# Minibinder mutants against a Lentzea sigma-70-like protein

Target, a sigma-70-like protein from Lentzea: MSSSTLPGSWPLVVLTDEQHEVLRLRVVHGLSAEQAALVLGSTPAEVRLVQHQALEALRAVITGSWPLPP

Starting binder: MSAEERADIRADRQERALKRRAYEIKKKYEKENPGPPKSEAARQELSDVLFGFEFLGLLALLRKDLGSEAVRELKKALAQ

The two are predicted to dock like this:
Amino acid sequence: MSSSTLPGSWPLVVLTDEQHEVLRLRVVHGLSAEQAALVLGSTPAEVRLVQHQALEALRAVITGSWPLPP
Amino acid sequence: MSAEERADIRADRQERALKRRAYEIKKKYEKENPGPPKSEAARQELSDVLFGFEFLGLLALLRKDLGSEAVRELKKALAQ
């Protein structure tokens, strides 16, 4: 029953823990996908996939069509 | 100036800095790698540049459609 009206902690509701962590590493700490992968014990390909999913989740919220990606 | 207005100014400055960095990374990448990416390292650098622009575009849309408060909450959540 989510609406376009966002709660105060909306990114934590919209993003999975993994998506949130990847965005934090890439955006706030400025890490490359390789560096983020090392921190997460993952691969750069998985990091890029998760960040893409995170961006799509944010796009869906903005357009009011979440969790319905185009 | 209120705390809310001060937070708006900080978020705007952070966004401009992110945009400046994304543009500088792209220029450096293009200077060092004219033409399409030729190595995995160049592809990763380009991926970093593209991510920055994608994220900035989302911030612009978020601000336009949902307001500066939504942008502040996103940046707050990411800073955790």

All structures, and all verdicts on whether a mutation helped, hurt or preserved binding, were computed rather than measured.

## The target-facing side of binder helix 2

F51E was, in short, predicted to be far worse than the starting design. Binder F51 had rested against target L23, R26, V27, Q51 and L55, and the mutant could not be placed reliably on the target. Glutamate probably lacked the nonpolar surface to cover this patch, and burying its charge would be costly even near an arginine.

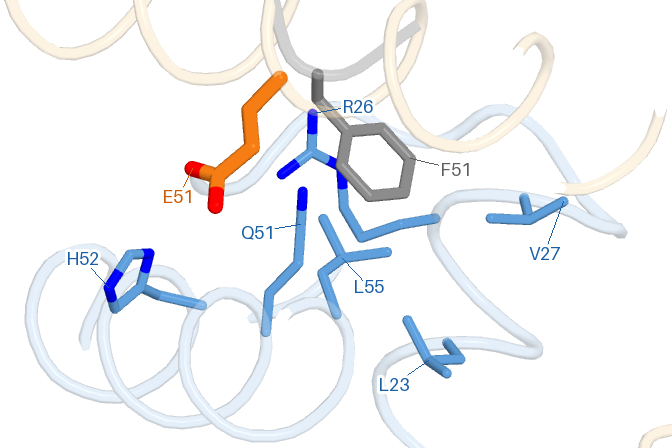
F51E, with the old side chain in gray, the new one in orange, and target L23, R26, V27, Q51, H52 and L55 in blue. Here and below, any dashes link polar atoms that lie close in one sampled model; only those that persist from model to model count as bonds in the text.

With Q44K present, the binder's predicted hold loosened sharply. Binder Q44 had only grazed target R48, and the mutant had no dependable binding position. So slight a contact did not explain the size of the loss, though repulsion between lysine and arginine may have contributed.

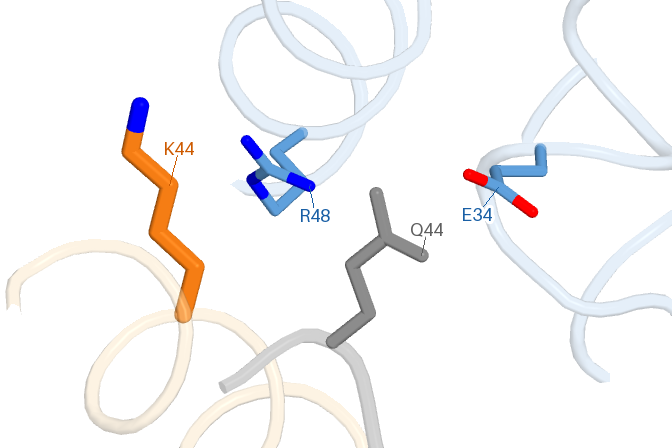
Q44K laid onto the earlier design's pose, near target E34 and R48.

F51W left a much weaker binder in the prediction. No trustworthy arrangement replaced the phenylalanine's contacts with target L23, V27, L55 and their neighbors. Tryptophan is also aromatic, but larger, so this result and the glutamate one together suggested a site selective for shape as well as nonpolar character.

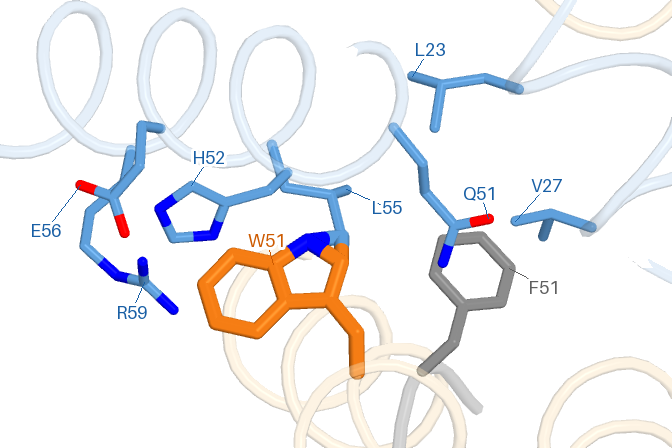
F51W among target L23, V27, Q51, L55 and R59.

The computed verdict on L61V was far worse. Binder L61 had leaned on target I62, and the valine mutant's placement was uncertain. Valine is shorter and branches next to the backbone, so it may have both fallen short of that isoleucine and made the helix less stable.

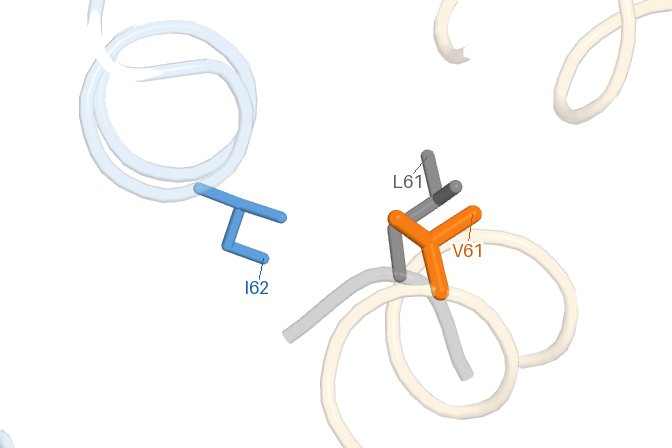
L61V beside target I62.

## Binder position 48 and target R26

Once D48Q was introduced, the modelled grip became far looser than the starting design's. Binder D48, on helix 2, had formed a salt bridge with target R26, and the mutant gave no reliable complex. Glutamine can make hydrogen bonds but carries no negative charge, which probably made it a poor partner for the arginine.

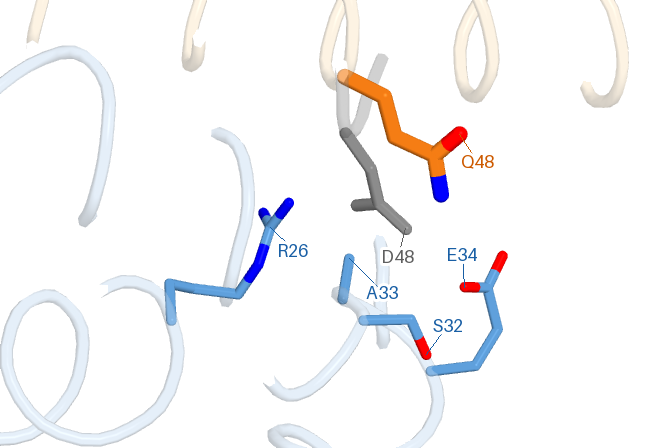
D48Q with target R26, S32, A33 and E34.

D48N made the design a much weaker predicted binder. In place of the salt bridge to target R26, there were no contacts that could be trusted. Asparagine is nearly the same size and shape as aspartate, so this comparison pointed most directly to charge as the property that mattered.

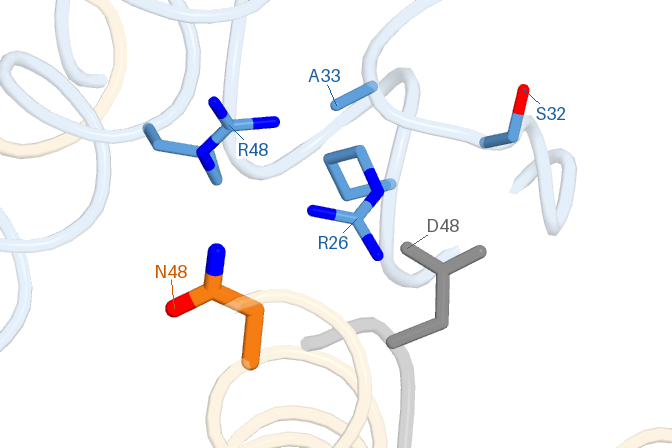
D48N superimposed on the earlier design's pose, with target R26, S32, A33 and R48.

Put briefly, D48H was computed to be far worse. The binder no longer settled into a clear position on the target. Histidine is mostly neutral and sometimes positive, and neither form would be expected to replace aspartate's ionic pairing with target R26.

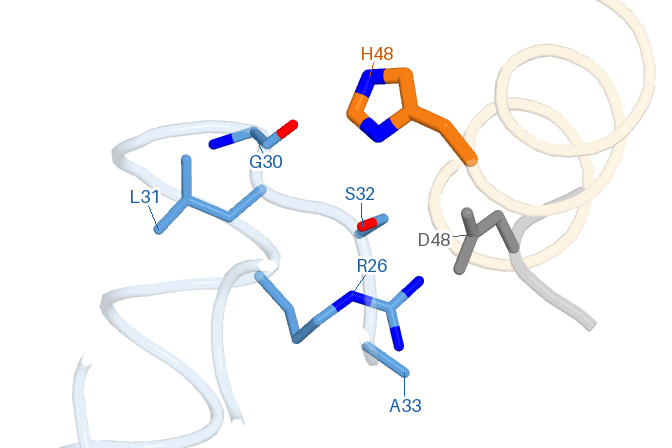
D48H near target R26, G30, L31, S32 and A33.

With D48Y in place, the expected hold slackened greatly. Where aspartate had paired with target R26, tyrosine yielded no convincing fit. An aromatic ring can stack against arginine, but that evidently did not compensate here. All four replacements removed the negative charge, the simplest explanation for their shared outcome, and binder D48 was retained.

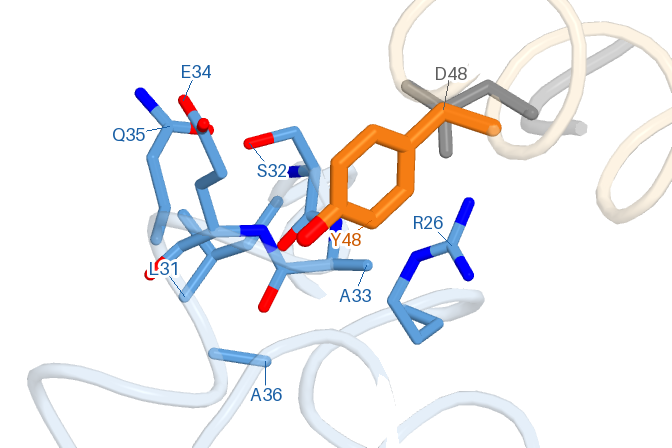
D48Y laid onto the earlier design's pose, beside target R26 and the stretch from L31 to A36.

## The C-terminal ends of binder helices 2 and 3

L62F produced a far weaker binder in the model. Binder L62, on helix 2, had nestled against target W10 and I62, whereas the mutant's docking was unresolved. Both side chains are hydrophobic, so the likely difficulty was fitting a broad, rigid ring into a space suited to leucine.

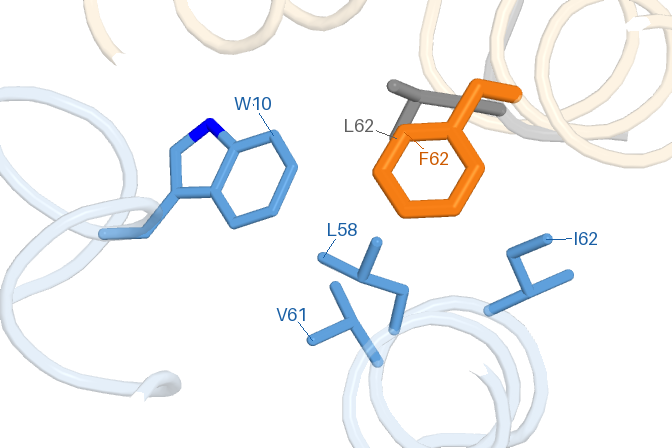
L62F among target W10, L58, V61 and I62.

The prediction for D65I came down to two words: much worse. Binder D65, also on helix 2, had lain against target I62, and the mutant had no well-defined bound position. A nonpolar neighbor was apparently not enough to favor isoleucine, whose branched, wholly nonpolar side chain may have suited this end of the helix poorly.

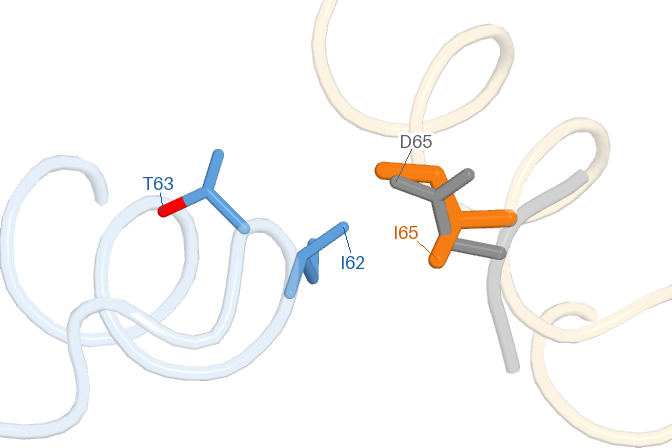
D65I beside target I62 and T63.

When the binder carried L78F, its computed hold loosened severely. Binder L78, on helix 3, had been in contact with target L23, but no credible complex emerged with phenylalanine. The larger ring may have crowded the place where this helix met the target.

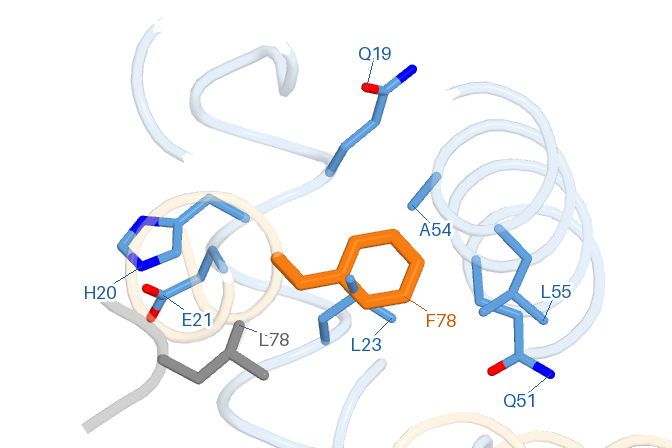
L78F superimposed on the earlier design's pose, near target H20, L23, Q51 and L55.

D65R left the design a stronger predicted binder than the start. Arginine kept the contact with target I62 and added a hydrogen bond to that residue's backbone. Its long, flexible stem and hydrogen-donating tip probably allowed both, a combination that neither aspartate nor isoleucine offers. Elsewhere, binder R21 on helix 1 gained a hydrogen bond to the backbone of target V27. This mutant became the best design so far.

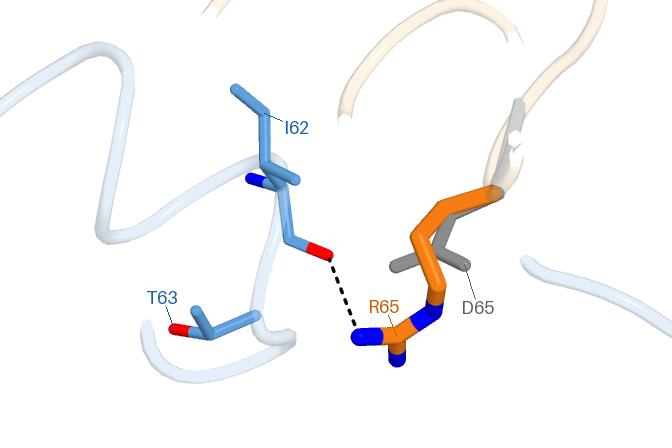
D65R beside target I62 and T63.

## Around target V27, L23 and V61

L18F, added on top of D65R, was in a word better, as predicted binding went. On binder helix 1, L18 had only brushed target V27, while phenylalanine sat against it. The larger ring probably closed a gap and covered more of the valine's nonpolar surface. L18F was carried forward with D65R.

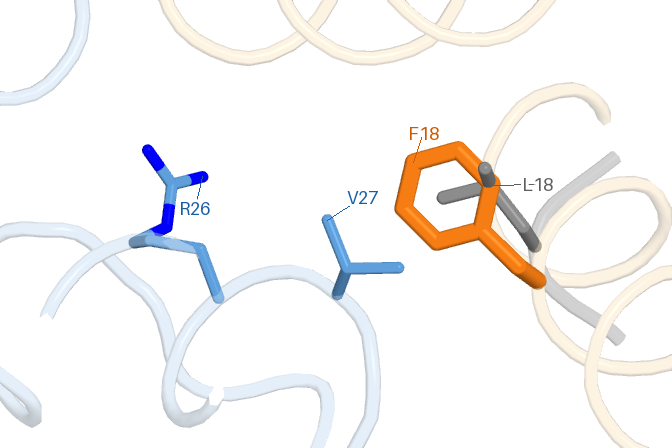
L18F next to target R26 and V27.

With L78E present, the modelled hold fell far below that of the best design so far. Leucine's contact with target L23 gave way to a complex too uncertain to interpret. Glutamate presumably paid a heavy price for shedding water beside a nonpolar residue.

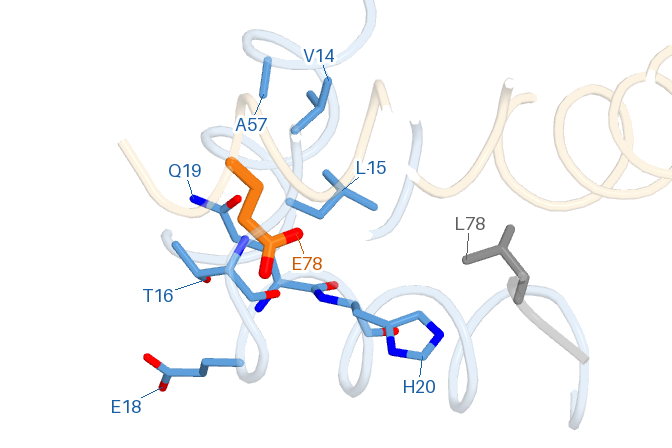
L78E laid onto the earlier design's pose, near target L15, T16, E18, Q19 and H20.

L66S left an about equally good binder in the prediction. In the best design so far, binder L66 on helix 2 had touched target V61, whereas serine made no lasting target contact. Binder R65 traded its packing against target I62 for a hydrogen bond to that residue's backbone. A backbone hydrogen bond also appeared between binder L78 and target H20, while one between binder A70 and target W10 disappeared. These shifts may have roughly cancelled, and the mutation was not kept.

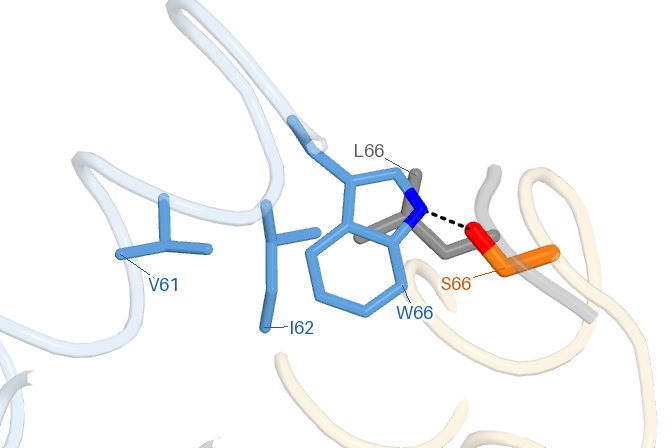
L66S with target V61, I62 and W66.

In brief, L78K was predicted to be far worse. The mutant could not be positioned with any certainty, so nothing identifiable replaced the contact with target L23. Lysine, glutamate and phenylalanine had all fared badly here, which suggested a need for both the nonpolar character and the modest size of leucine.

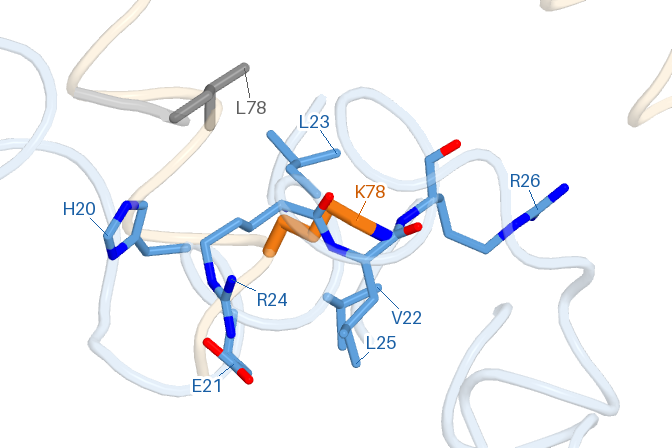
L78K superimposed on the earlier design's pose, along target H20 to R26.

Once K75F was in place, the binder's predicted hold tightened. Binder K75, on helix 3, had made no consistent contact with the target, but phenylalanine reached target V27. Binder L78 also gained contact with that valine, binder A79 with target V28, and binder S47 with target R48, while binder L74 lost contact with target W10. The ring probably extended the nonpolar cover over the valine, though the accompanying shifts may have helped too. K75F joined D65R and L18F in the best design so far.

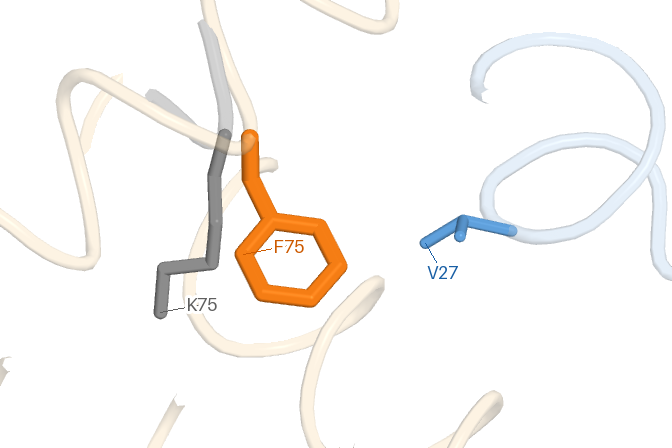
K75F next to target V27.

S47W left the design about as good a binder by computation. On binder helix 2, S47 had both touched target R48 and hydrogen-bonded to it, while tryptophan kept only the packing. Its broad ring may have made up for the lost bond without adding anything more, and serine was retained.

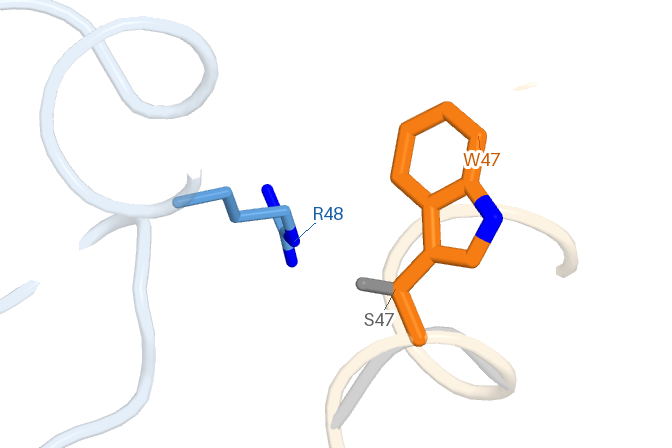
S47W beside target R48.

## The whole interface

The best design overall combined L18F, D65R and K75F. It was predicted to bind far better than the start, with a confidently modelled interface.

Its sequence: MSAEERADIRADRQERAFKRRAYEIKKKYEKENPGPPKSEAARQELSDVLFGFEFLGLLALLRKRLGSEAVRELFKALAQ

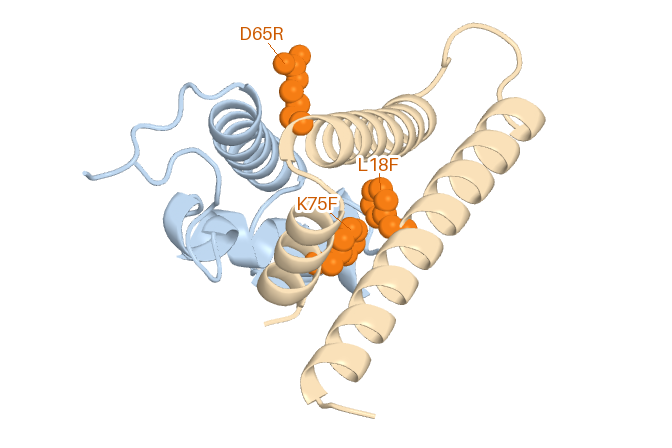
The final complex, with the target in pale blue, the binder in pale orange, and the side chains changed by L18F, D65R and K75F as orange spheres.

## What this target wants from a binder

The predictions favored a closely fitted nonpolar core: binder F51 against target L23, V27 and L55, binder L61 and L62 against target I62, and binder L78 against target L23. Binder F55, L58 and L74 contributed to the same surface but were not varied. Added bulk helped where contact had been slight or absent, with phenylalanines at binder positions 18 and 75 both reaching target V27.

Among polar residues, the predictions favored aspartate at binder position 48, which formed salt bridges with target R26 and R48 in the final model. They also favored arginine at binder position 65, although only its packing against target I62 persisted in that model. Binder E54 paired with target R59 but went untested. Serine at binder position 66 and tryptophan at 47 were tolerated without benefit.

The binder changes to avoid, by these predictions, were removing the negative charge at 48, placing lysine at 44, introducing charge at 51 or 78, enlarging the side chains at 51, 62 or 78, and using valine at 61 or isoleucine at 65.